# Side-chain changes in a minibinder against a TetR-type protein

The target was an HTH tetR-type domain-containing protein from Gammaproteobacteria.

Target sequence: MTSKLEIRHKQRQDEIINAARRCFRRCGFHAASMSQIASEAQLSVGQIYRYFANKDAIIEEMVRRIIDFRIAQMDIDARTDHFPEVLALRKSLNEDDDALIAGSGCRSHTQPAGYGNA

Starting binder sequence: DEDEDEDLERIKPIIQRIFGESFERLAKKLKSDSKKKQKFIYALFPRDIVEIISEVIDFIFGDDDDDEDDEQ

All structures and binding effects described here were computed, and only experiments could confirm them.

## Step 1: L44A

In the L44A variant, predicted recognition of the target was intact. L44, in the binder's second helix, had rested against target R90, whereas alanine only grazed R90 and M74. The leucine's bulk appeared dispensable, and the starting design remained the parent.

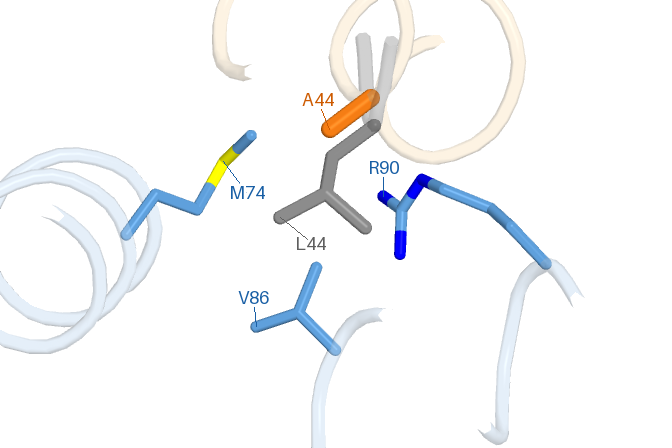
L44A near target M74, V86 and R90, with the old side chain gray, the new one orange and target residues blue. Each close-up shows one of several predicted models, with close polar atoms joined by dashes; some don't hold up in repeat predictions, and the text doesn't count them.

## Step 2: F59Y/F61T

For modelled binding, F59Y/F61T was harmful, and the pair was dropped. Late in the second helix, F59 had contacted target R21, M62 and I66. The binder shifted, and tyrosine hydrogen-bonded to R21 but lost M62 and I66. Threonine gave up F61's faint contacts with target F24, G28 and F29. Reduced nonpolar packing was a plausible cause, though either mutation could have been responsible.

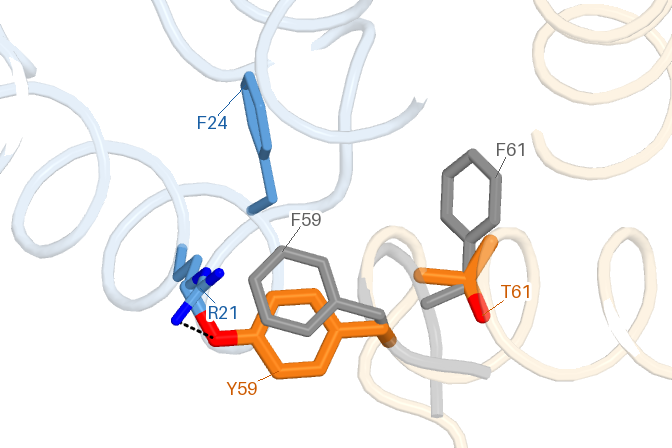
F59Y/F61T near target R21 and F24, with the old binder laid onto the new pose.

## Step 3: F40L/D64E

Binding was modelled for F40L/D64E, which neither helped nor hurt. Leucine lost the contacts that F40, in the second helix, had made with target D77, A78, F83 and L87. In the binder's tail, glutamate gave up D64's salt bridge to target R21. Neither interaction seemed essential, and the parent stayed.

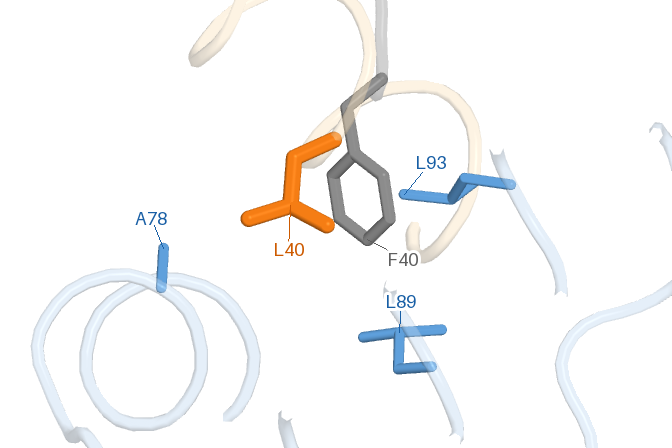
F40L near target A78, L89 and L93, with the old binder laid onto the new pose.

## Step 4: S22R

For the S22R variant, the predicted affinity improved. Serine, in the first helix, had scarcely reached the target. Arginine lay along target I67 and I71 and formed a salt bridge with D68, while binder F19, F23 and L26 gained contacts with I71 or M74. A long nonpolar stem with a charged tip apparently suited this site, despite the like charge of target R64 nearby. This variant became the parent.

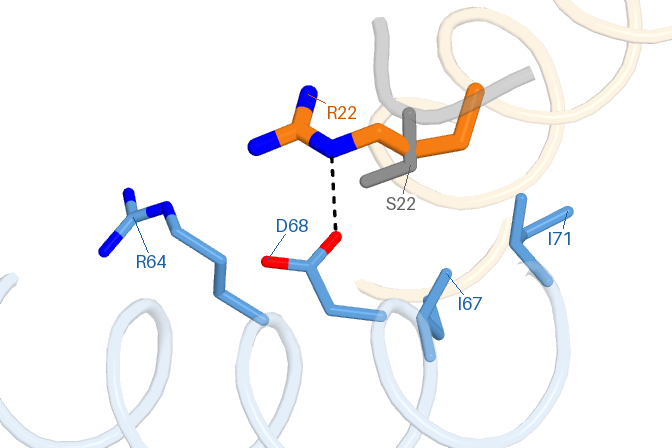
S22R among target R64, I67, D68 and I71.

## Step 5: I41L/L44E

I41L/L44E was computed to be favorable for binding and was carried forward. In the second helix, leucine touched target M74 more lightly than I41 had, and position 44 had no persistent partner before or after. These contacts did not explain the gain.

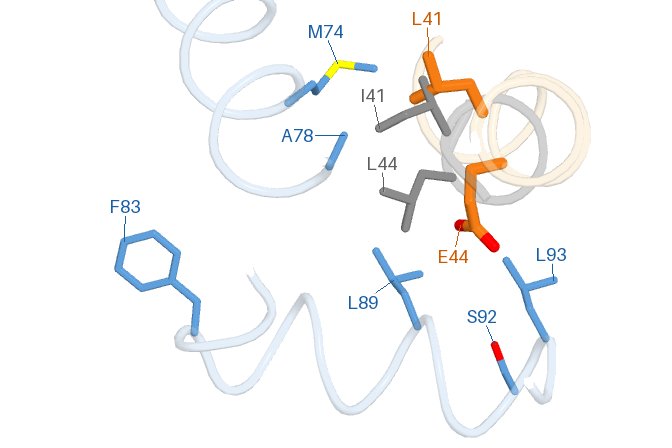
I41L/L44E near target M74, A78, F83 and L89.

## Step 6: F61G

In the F61G variant, predicted recognition was poorer, so the parent was kept. F61 had leaned on target F24, which glycine hardly reached, and binder F59 also lost target I17. Removing the ring probably cost hydrophobic packing, and glycine may have loosened the helix end.

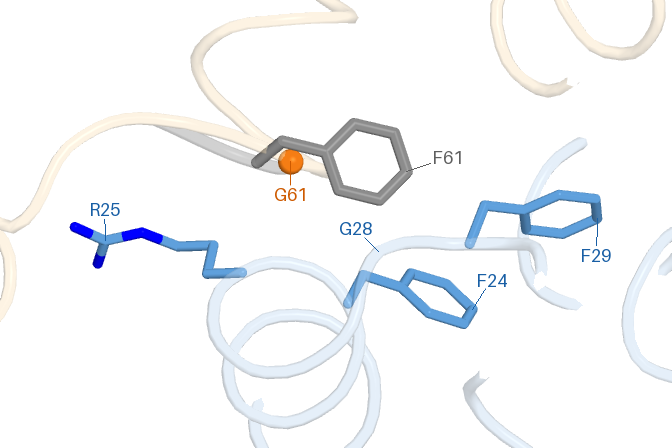
F61G beside target F24, R25, G28 and F29.

## Step 7: F19Y/A27M

For modelled binding, F19Y/A27M was inconsequential and was not retained. In the first helix, tyrosine preserved F19's contacts with target I67, I71 and M74, suggesting room for a hydroxyl. Neither alanine nor methionine at position 27 engaged the target consistently.

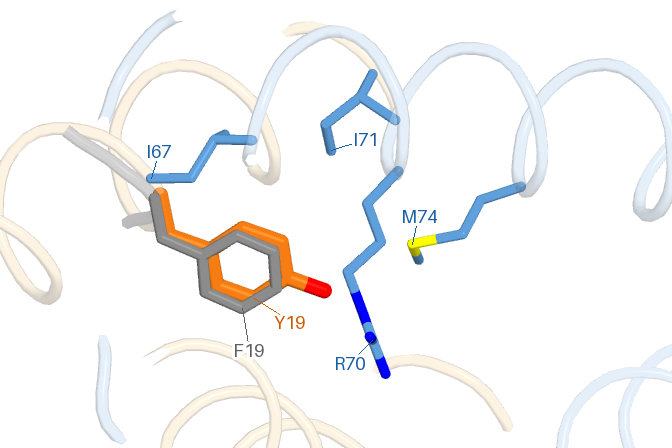
F19Y against target I67, R70, I71 and M74, with the old binder laid onto the new pose.

## Step 8: K29E

Binding was modelled for K29E, which hurt it. K29, in the first helix, had formed a salt bridge with target D75 while lying near R79. Glutamate reversed this arrangement, pairing with R79 but facing the like charge of D75. Farther away, binder D7 lost its hydrogen bonds to the backbone of target F29 and H30. D75 seemed the more valuable partner, and lysine was kept.

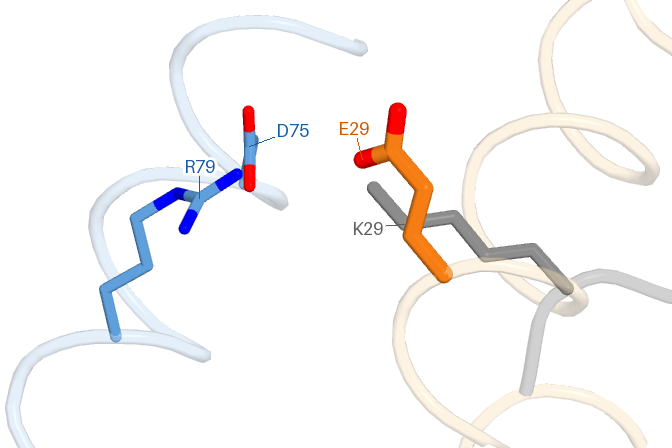
K29E beside target D75 and R79.

## Step 9: I15N/D48E

For the I15N/D48E variant, the predicted affinity declined sharply, and the parent stood. I15, in the first helix, had contacted target V63, while D48, in the second, had paired with target R70. The variant could not be placed reliably on the target, leaving its contacts unknown. A polar amide against valine seemed more disruptive than a longer acid, but the mutations were not separated.

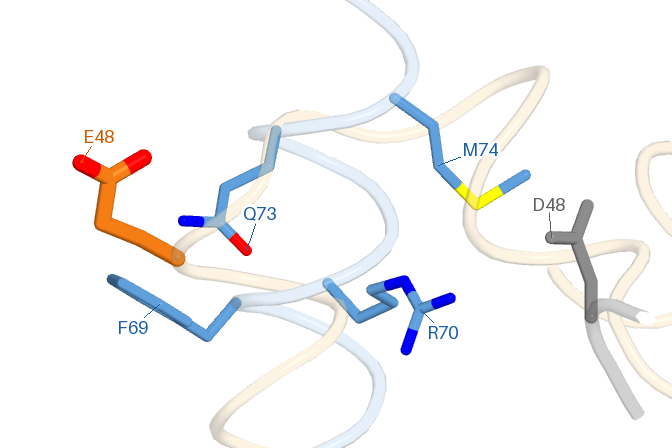
D48E near target F69, R70, Q73 and M74, with the variant laid onto the earlier design's pose.

## Step 10: D3T/L26V

D3T/L26V was computed to be strongly unfavorable for binding and was discarded. Near the binder's N-terminus, threonine lost D3's hydrogen bond to target H30. L26 had spanned target I71, M74 and D75, but the shorter valine only brushed I71. Either loss could have contributed, and valine's lower helix propensity might have added to the cost.

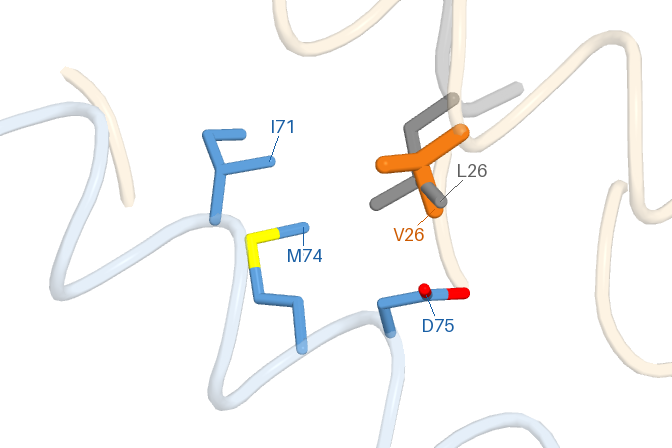
L26V facing target I71, M74 and D75.

## Step 11: F40Y/D70Q

In the F40Y/D70Q variant, predicted recognition was intact, and the parent was unchanged. The ring at position 40 traded target R90 for P84 and L87, suggesting an adaptable site. Position 70, in the binder's tail, had no lasting target partner with either residue.

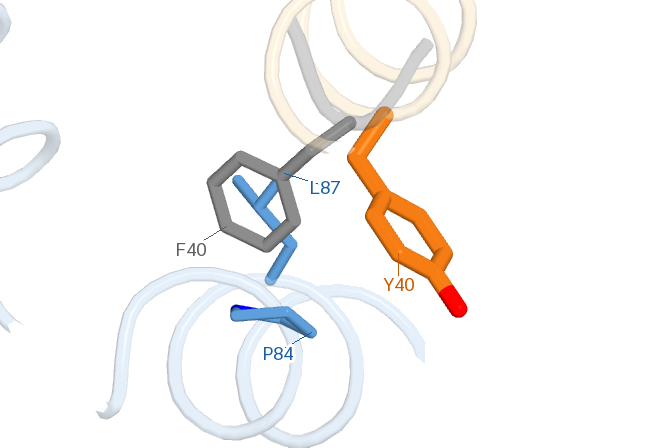
F40Y near target P84 and L87, with the old binder laid onto the new pose.

## Step 12: D1S/F59Y

For modelled binding, D1S/F59Y was beneficial, giving a new parent. Position 1 did not engage the target before or after. Y59 lost target I17 but retained R21, M62 and I66, and its backbone hydrogen-bonded to R25 as well as R21. That bond may have helped, although D1S could not be excluded. Tyrosine was evidently acceptable here, casting suspicion on F61T in step 2, albeit in a different parent.

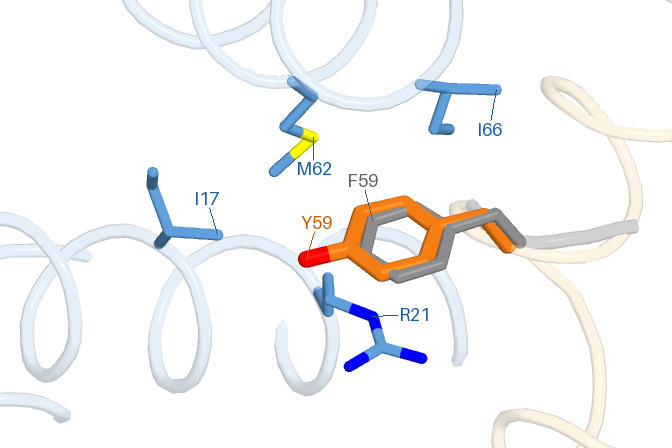
F59Y among target I17, R21, M62 and I66.

## Step 13: L30H/I60V

Binding was modelled for L30H/I60V, which hurt it severely, so neither mutation was kept. Histidine preserved L30's contact with target A78 and added a hydrogen bond to D75. Valine still met target F24 and I59 but lost I60's contact with M62 and its backbone hydrogen bond to R25. Binder F61 also parted from F24. Looser packing at this helix end was a plausible cause, though histidine may have shared the blame.

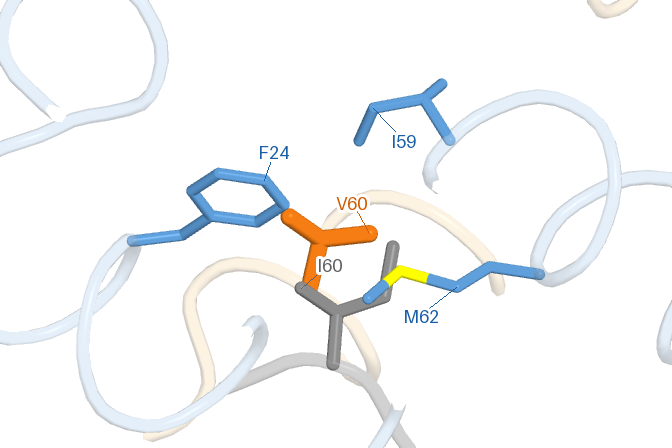
I60V against target F24, I59 and M62.

## Step 14: F40L

For the F40L variant, the predicted affinity held steady, and the parent remained. The binder shifted, with leucine touching target F83 as well as P84, the phenylalanine's partner. As in step 3, an aromatic ring appeared unnecessary here.

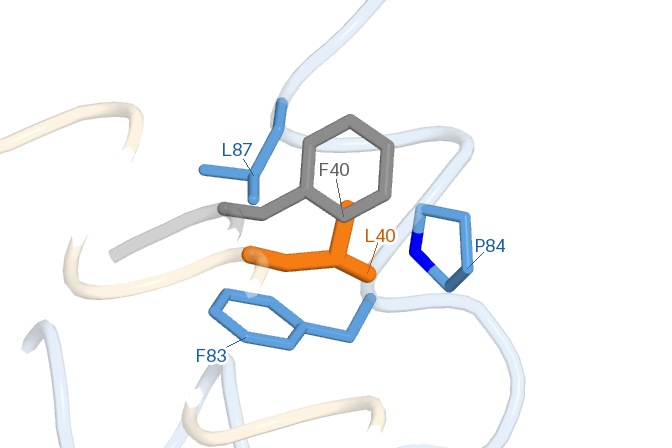
F40L near target F83, P84 and L87.

## Step 15: F19Y/E55Q

F19Y/E55Q was computed to be neutral for binding and was set aside. Tyrosine kept target I67 and I71 but lost M74, which binder L41 now contacted. In the second helix, glutamine exchanged E55's salt bridge to target R70 for contact with I66. The new contacts may have offset the losses.

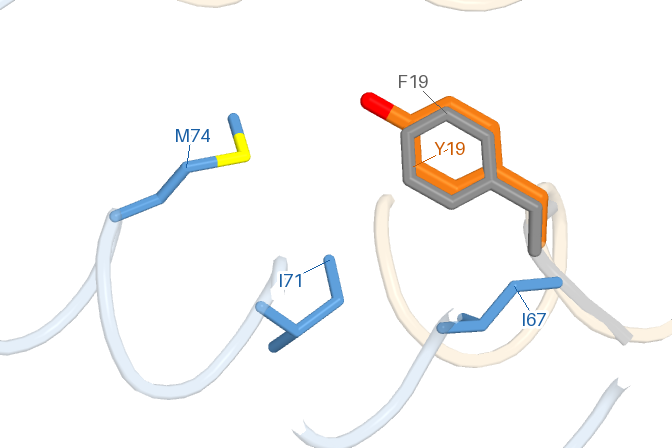
F19Y beside target I67, I71 and M74.

## Step 16: E55Q

In the E55Q variant, predicted recognition was again intact, and the parent was retained. Glutamine only skimmed target I66 and R70. The lost salt bridge seemed expendable, perhaps because binder D48 and E51 could also pair with R70.

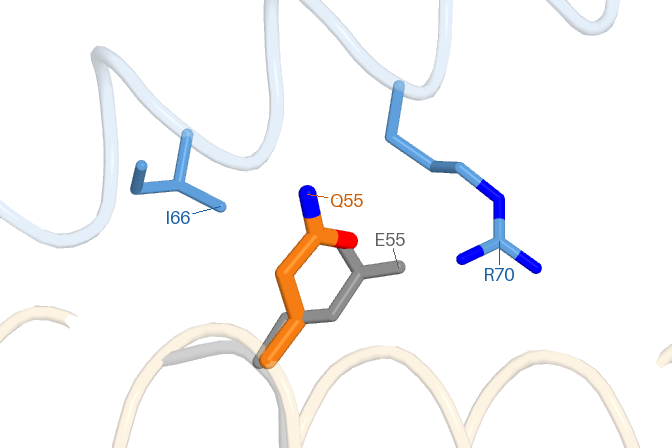
E55Q near target I66 and R70.

## What the predictions favored

The best design came from step 12 and carried D1S/S22R/I41L/L44E/F59Y. Its predicted binding was far better than that of the starting design, and its interface was modelled with confidence.

Final binder sequence: SEDEDEDLERIKPIIQRIFGERFERLAKKLKSDSKKKQKFLYAEFPRDIVEIISEVIDYIFGDDDDDEDDEQ

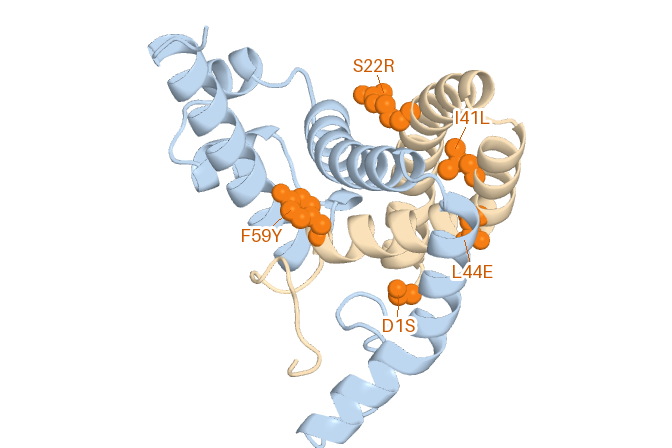
The final complex, with the target pale blue, the binder pale orange and side chains that differ from the start as orange spheres.

The predictions favored nonpolar coverage by both binder helices. In the first, I15, F19 and L26 covered target V63, I67, I71 and M74. In the second, an aromatic residue at 59, isoleucine at 60 and phenylalanine at 61 covered target F24, F29, I59, M62 and I66, with backbone hydrogen bonds to R21 and R25.

Around this core, the models preferred arginine at binder position 22 for target D68 and lysine at 29 for D75. Binder D3 and D7 met target H30, acidic side chains surrounded target R70, and binder E44 paired with target K91 in the final model. Position 19 tolerated tyrosine, 40 accepted leucine or tyrosine, and 55 could lose its charge.

The clearest changes to avoid were removing the ring at 61 and reversing the charge at 29. Smaller or polar replacements at 15, 26, 30 and 60 also warranted caution, although their large predicted penalties arose only in paired mutations.